Antibody substitutions against a RelE/ParE family toxin

Our target is a type II toxin-antitoxin system RelE/ParE family toxin from Paraburkholderia: MLSIAAERYVDAIVDFCMSLQTFAARGVAREDLLPGLRITHFRKRAIIAYLLDDETVSIVGVFFGGHDYETALGSEEG

We start from this antibody Fv, with its heavy chain (HC) and light chain (LC) each numbered sequentially: VH: EVQLVESGGGLVQPGGSLRLSCAASGFDFNNNLVTWVRQAPGKGLEWIGYIYGADGNTYYASWAKSRSTISRDTSKNTVYLQMGSLRAEDMAVYYCARFDLDDMMGMDAWGQGTTVTVSS VL: AIRMTQSPSSFSASTGDRVTITCQASESVGFRVSWYQQKPGKAPKLLIYYADDLESGVPSRFSGSGSGTDFTLTISSLQPEDFATYYCAQRPSSTSLETVFGGGTKVEIK

Co-folded model of the target and the binder:
């Protein structure tokens, strides 16, 4: 069972990710890593990688603690 | 430094219109909602609407939809509020405020407000 | 549209008092409540976001709690600069694009 603090943080991240459906033109395009890929940040700590395809937003990954998402995504593609 | 400055307030006649400006600095519109909120004398805060800086889409309170237009000029980093068919109840201080979509905290930066007085 | 009901609408308190203000949403808003402080003649100032997180520079005597429909702002020991009007607000999300303020709570010096 999650603590209230953990429950609130998970809800905040989920809410942030859901907001990409409405306010999608955020972040930085990284077509060099994956076609359609965009990268944005949540509260300067988490990196949200998502694909924007017409009206669909797909979460590819969530990365914490300065994780090198570029290597992780490039490795899986290549 | 994030800053918002409202202007364009003043005395208007009933049935007239207002056009207010919100000059923003210290942030880019792309990751933000710029929001209009008003406060009638002695009353609480009332949300009017906001504009998403990246695409210019606007969202309004139901009471404001029929007579309000929020727009932006990205070259001037400025947001506008136009409202027609003014009545005594529209007498208020009008604020603009920023909602940062990176953190989704709330309206973390506000202007000082501009006052609209509706005369008879 | 969602409604936010604050109580009390006003009350008197002394420096050092513990102050509790409540806010009730007409339907669940998760944790998506912010609290604002407004002093006469000034713009509102964000104090608390996401029900419980303090905005930068806000003293630790302020705290928030709640989820769903019931939310509380607490000032553990009221200071002279805390006499103001406080507003709760529901903020926009993917499921609700509107902002709705509570009616406000005026904290007056006794």

The structures are computed, so every effect on binding is a prediction rather than a measurement.

We begin with HC M105G, in CDR-H3, where the methionine has no steady contact with the target. Predicted affinity increases, and we keep the substitution. The glycine makes no contact either, but LC R32 gains a salt bridge to target D15, and the contacts around target F23 rearrange. The effect is presumably indirect, perhaps through a more flexible loop.

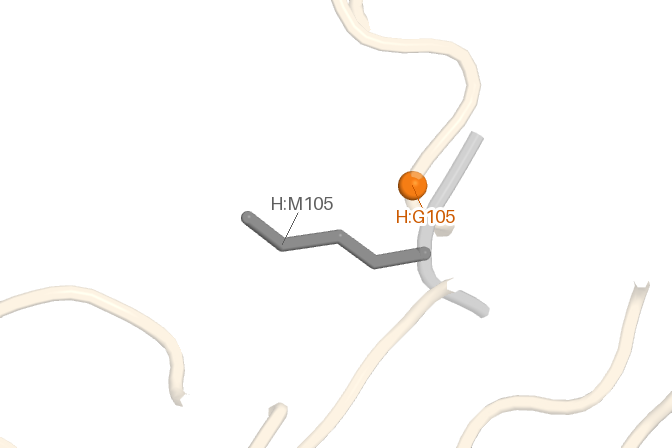
Here is HC M105G, with no target residue near enough to draw; close-ups show the old side chain in gray, the new in orange and target residues in blue. Throughout, dashed lines are the polar contacts of just the one model drawn; the discussion ignores those that don't recur across predictions.

Next we combine HC N31S, HC A54G, HC D103Q and LC D52E. HC N31 grazes target R26, and HC A54 has no steady contact. HC D103 hydrogen-bonds to the backbone of target R43 and pairs with target K44, while LC D52 forms salt bridges with target R8 and R43.

This variant scores above the best design so far, and all four substitutions carry forward. HC Q103 lies against target R43 and bonds to it through its own backbone, giving up the K44 bridge. LC E52 keeps the bridge to target R8, and HC Y52 gains hydrogen bonds to the backbone of target F23 and A25. The nearby glycine may help that tyrosine settle, but we cannot credit any one change.

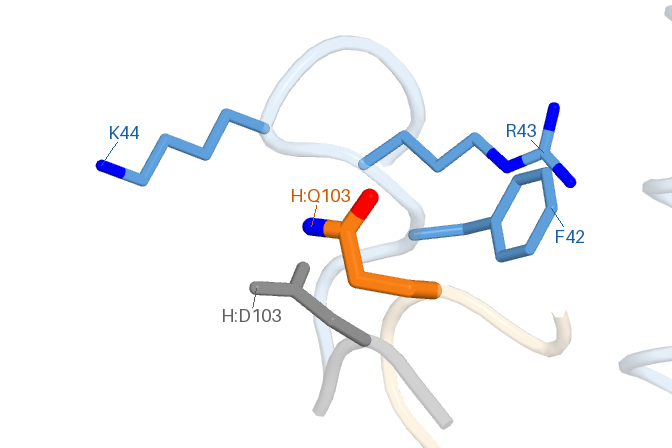
HC D103Q is shown beside target F42, R43 and K44.

Now consider HC L33F, HC D55M, LC Y49F and LC S96T. HC L33 packs against target F23, and the framework residue LC Y49 against target R43. HC D55 and LC S96 only brush target T22 and F23, respectively. Predicted affinity decreases sharply, so we set these aside. HC F33 reaches target F23 and R26, but HC Y52 loses its packing on F23 and its bonds to the target backbone. The added ring may crowd the tyrosine out of place.

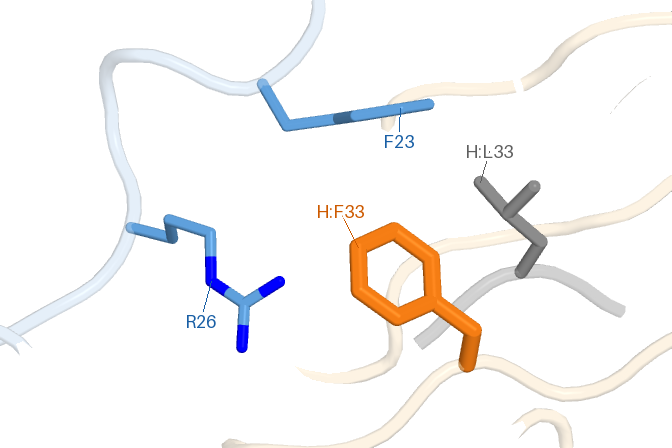
HC L33F appears with target F23 and R26.

Another variant brings together HC N57R, LC F31Y and LC R91Y. HC N57 has no stable partner, LC F31 rests on target R8 and D11, and LC R91 forms a salt bridge with target D15. The combination is predicted to impair binding and is dropped. HC R57 bonds to the backbone of target T22, and LC Y31 keeps the old packing, but LC Y91 loses touch with the target. Removing that positive charge may be the cost, even though LC R32 picks up a bridge to target D15.

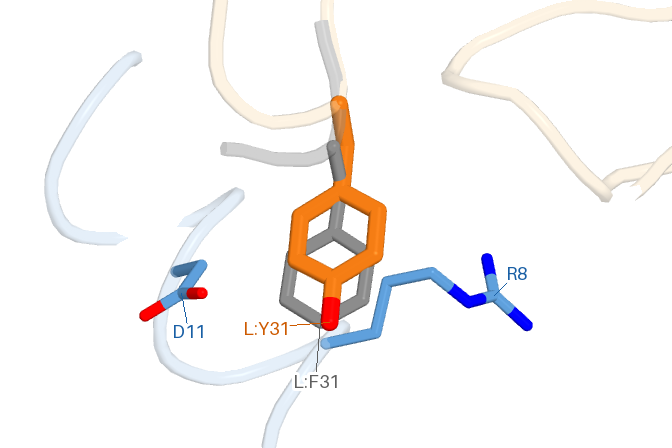
LC F31Y is drawn with target R8 and D11.

What about HC M107L alone? This CDR-H3 methionine makes no lasting contact with the target. Predicted affinity is essentially unchanged, and we retain methionine. Leucine makes no contact either, so the position seems to tolerate this hydrophobic swap.

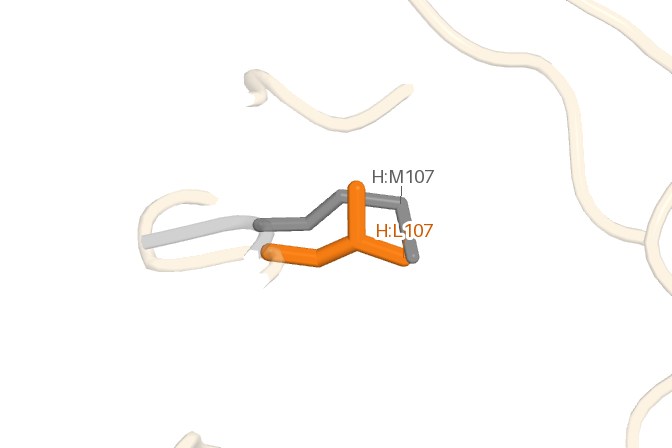
This is HC M107L, with no target residue close enough to show.

We turn to LC S93P, at a CDR-L3 serine with no steady target contact. The variant scores about level with the best design so far and is not adopted. The proline grazes target D15, while other LC contacts with D15 disappear and HC Y52 gains packing on target A25. These shifts may offset one another.

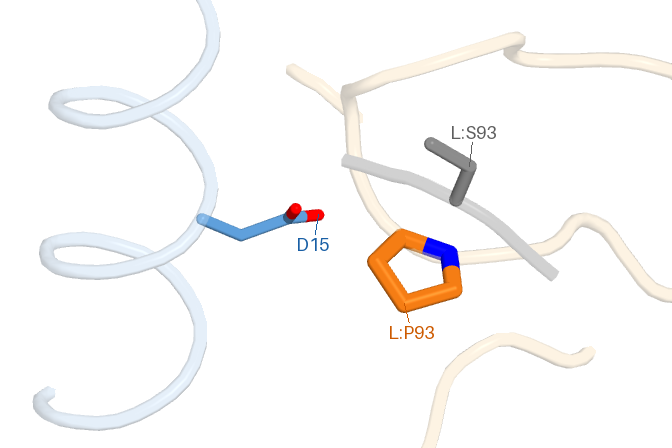
LC S93P is shown near target D15.

Now we take LC Y50G, LC P92E and LC S93P together. LC Y50, in CDR-L2, lies against target D11, A12 and D15, hydrogen-bonds to D11 and A12, and uses its backbone to bond to target R8. LC P92 and S93 have no steady partners.

Predicted affinity increases, and this becomes the best design so far. LC G50 keeps only the backbone bond to target R8, LC E92 makes no stable contact, and LC P93 brushes target D15. Across the interface, HC N30 and Y52 gain packing on target A25, and HC S31 on target R26. Perhaps removing the ring lets the antibody seat differently. Since the proline alone was neutral, the gain probably depends on the other substitutions or on the combination.

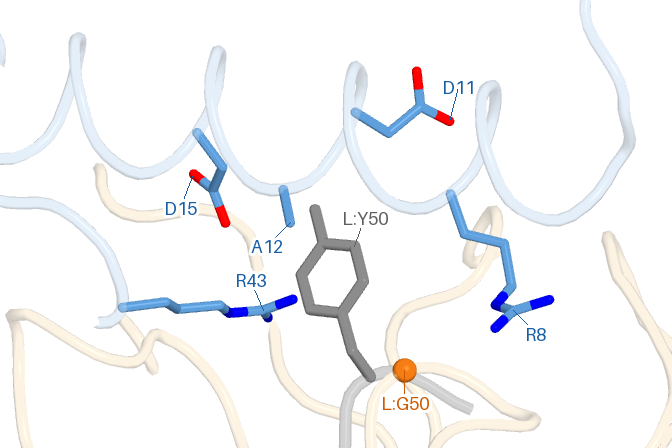
LC Y50G appears among target R8, D11, A12, D15 and R43.

From there we try HC Y52M, HC Q103E, LC E52Q and LC S94T. HC Y52 packs against target F23 and A25 and bonds to their backbone. HC Q103 rests on target R43, LC E52 pairs with target R8, and LC S94 hydrogen-bonds to target D15 and S19.

The variant scores far below the best design so far. HC E103 keeps the same contacts, but HC M52 and LC T94 offer packing without the old hydrogen bonds, and LC Q52 trades the salt bridge for a hydrogen bond. Losing polar anchors on both chains is a plausible explanation.

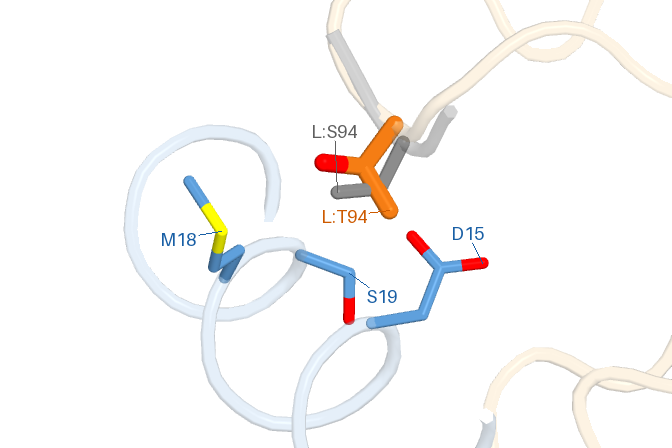
LC S94T is drawn beside target D15, M18 and S19.

Our next set is HC S31P, HC Y52K, LC D53E and LC S94N. HC S31 touches target R26, HC Y52 holds target F23 and A25, LC D53 pairs with target R8, and LC S94 bonds to target D15 and S19. Together they are predicted to impair binding severely. The antibody cannot be placed reliably on the target, so contacts cannot tell us why.

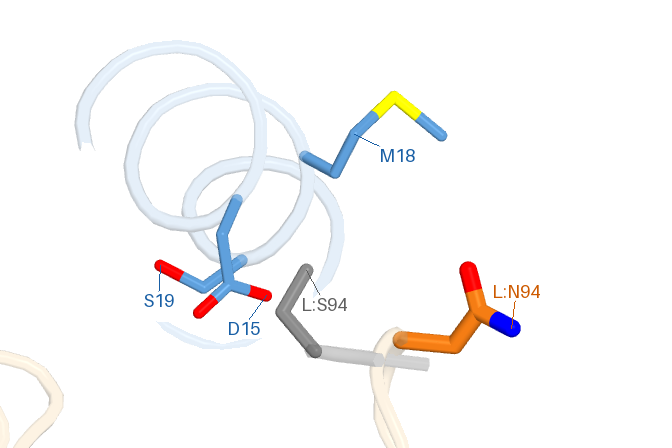
Here we see LC S94N with target D15, M18 and S19.

Then come HC S31K, HC Y50E, HC L101F and LC D53T. HC S31 meets target R26, HC Y50 meets target F23, and HC L101 lies against both. LC D53 bridges to target R8. Predicted affinity decreases steeply, and again no trustworthy binding arrangement emerges. Putting a charge beside target F23 could be costly, as could removing an acid from beside target R8, but both ideas are conjecture.

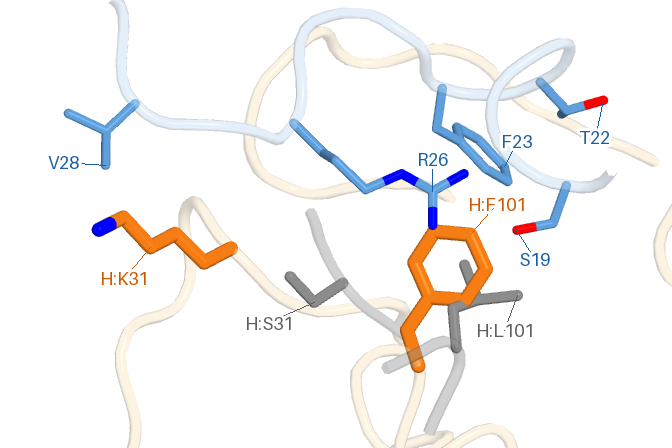
HC L101F and HC S31K are shown with target S19, T22, F23, R26 and V28.

Consider HC Y52R, HC G54A, HC L101Q and LC S94Q. HC Y52 engages target F23 and A25, HC G54 skims A25, HC L101 packs against target F23 and R26, and LC S94 bonds to target D15 and S19. This variant scores far below the best design so far. HC R52 now bonds to target T22, and it and HC A54 touch target F23. But HC Q101 makes only glancing contacts, HC L33 leaves target F23, and LC Q94 merely rests on target M18. The new contacts apparently cannot replace the lost packing and hydrogen bonds.

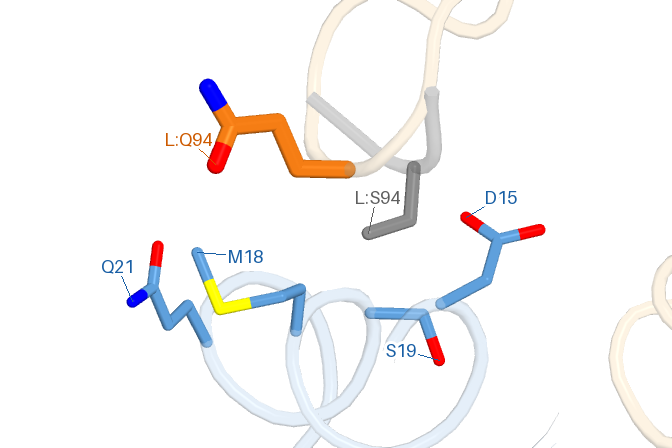
LC S94Q appears beside target D15, M18, S19 and Q21.

We move to HC L33V, LC G50R, LC P93D and LC S94N. HC L33 sits against target F23, and the LC G50 backbone bonds to target R8. LC P93 grazes target D15, while LC S94 bonds to target D15 and S19. Predicted affinity decreases. HC V33 still touches target F23, and LC R50 gains salt bridges to target D11 and D15, but it also approaches the positive target R43. That repulsion, with the hydrogen bonds lost at LC position 94, may outweigh the new bridges.

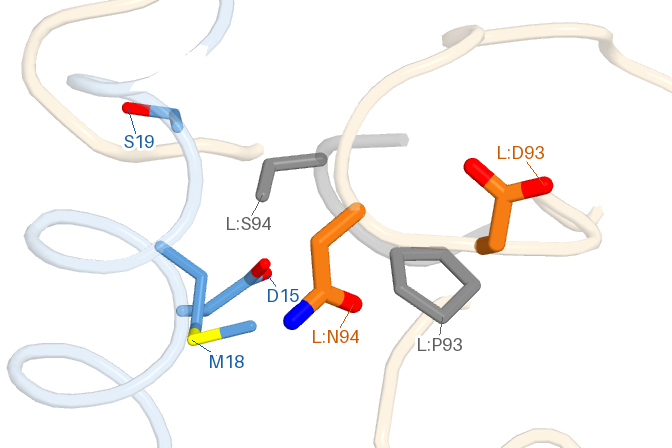
LC S94N and LC P93D are drawn with target D15, M18 and S19.

Now take HC S31G, HC L33S and HC Y52F. The original residues all meet one target loop: the serine at R26, the leucine at F23, and the tyrosine at F23 and A25. The variant is predicted to impair binding greatly, and its placement is too uncertain to read contacts from. Trimming side chains while removing the tyrosine hydroxyl may leave too little to hold that loop.

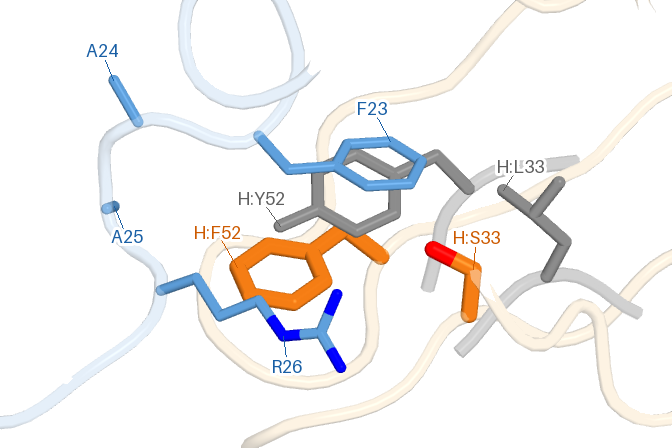
HC Y52F and HC L33S are shown with target F23, A24, A25 and R26.

Next are HC D102S, HC M104L and LC S94D. HC D102 touches target F16, pairs with target R26 and bonds backbone to backbone with target R43. HC M104 nestles among target D15, F16, S19 and F42, and LC S94 bonds to target D15 and S19.

Predicted affinity decreases by a large margin. HC S102 retains only the backbone bond, HC L104 loses target S19, and LC D94 simply touches target M18. The missing salt bridge may contribute, as may placing an acid near target D15, but we cannot separate the effects.

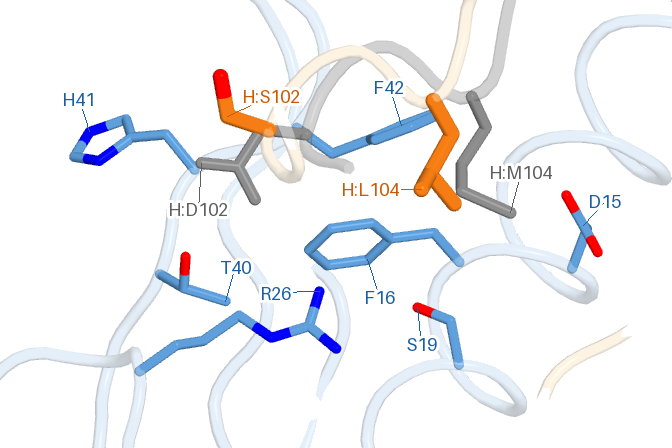
HC M104L and HC D102S appear with target D15, F16, S19, R26, T40, H41 and F42.

And HC M104R by itself? This replaces the methionine lying against target D15, F16, S19 and F42. It scores far below the best design so far. The arginine forms a salt bridge with target D15 and still touches F16 and F42, but its charge sits near target R26, and LC S94 loses its bond to target S19. This partly aromatic site probably suits a neutral side chain better.

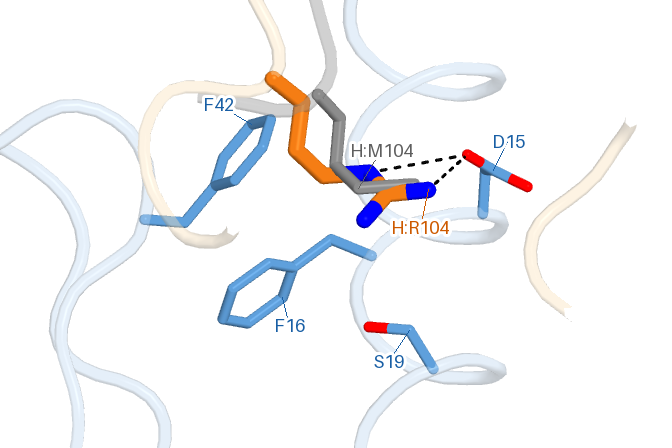
HC M104R is drawn among target D15, F16, S19 and F42.

Our best design overall therefore carries HC N31S, A54G, D103Q and M105G, with LC Y50G, D52E, P92E and S93P. Its predicted binding is far better than at the start, and its interface is modeled with moderate confidence. Here is its sequence: VH: EVQLVESGGGLVQPGGSLRLSCAASGFDFNSNLVTWVRQAPGKGLEWIGYIYGGDGNTYYASWAKSRSTISRDTSKNTVYLQMGSLRAEDMAVYYCARFDLDQMGGMDAWGQGTTVTVSS VL: AIRMTQSPSSFSASTGDRVTITCQASESVGFRVSWYQQKPGKAPKLLIYGAEDLESGVPSRFSGSGSGTDFTLTISSLQPEDFATYYCAQREPSTSLETVFGGGTKVEIK

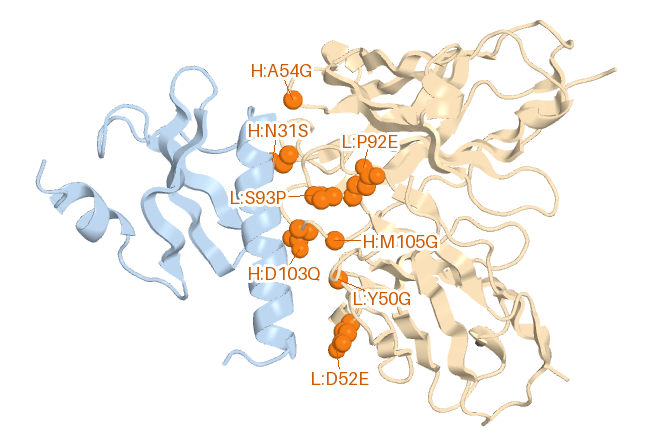
The whole final complex shows the target in pale blue and the antibody in pale orange, with side chains that differ from the start as orange spheres.

So what does this target want? Around target F23, A25 and R26, the predictions favor hydrophobic and aromatic packing from HC L33, Y50 and L101, with a tyrosine at HC 52 bonding to the target backbone. In CDR-H3, they favor an acid at HC 102 facing target R26, methionine at HC 104 against target F16 and F42, and glycine over methionine at HC 105. Along the target helix, they favor acids at LC 52 and 53 for target R8, arginine at LC 91 for target D15, and a small, hydrogen-bonding serine at LC 94. A large side chain at LC 50 appears unnecessary.

The predictions argue against replacing HC L33, HC Y52 or LC S94. Every variant that does so scores lower, although each also carries other substitutions. They also argue against adding arginine close to target R26 or R43, most clearly at HC 104, where predicted affinity decreases sharply despite a new salt bridge.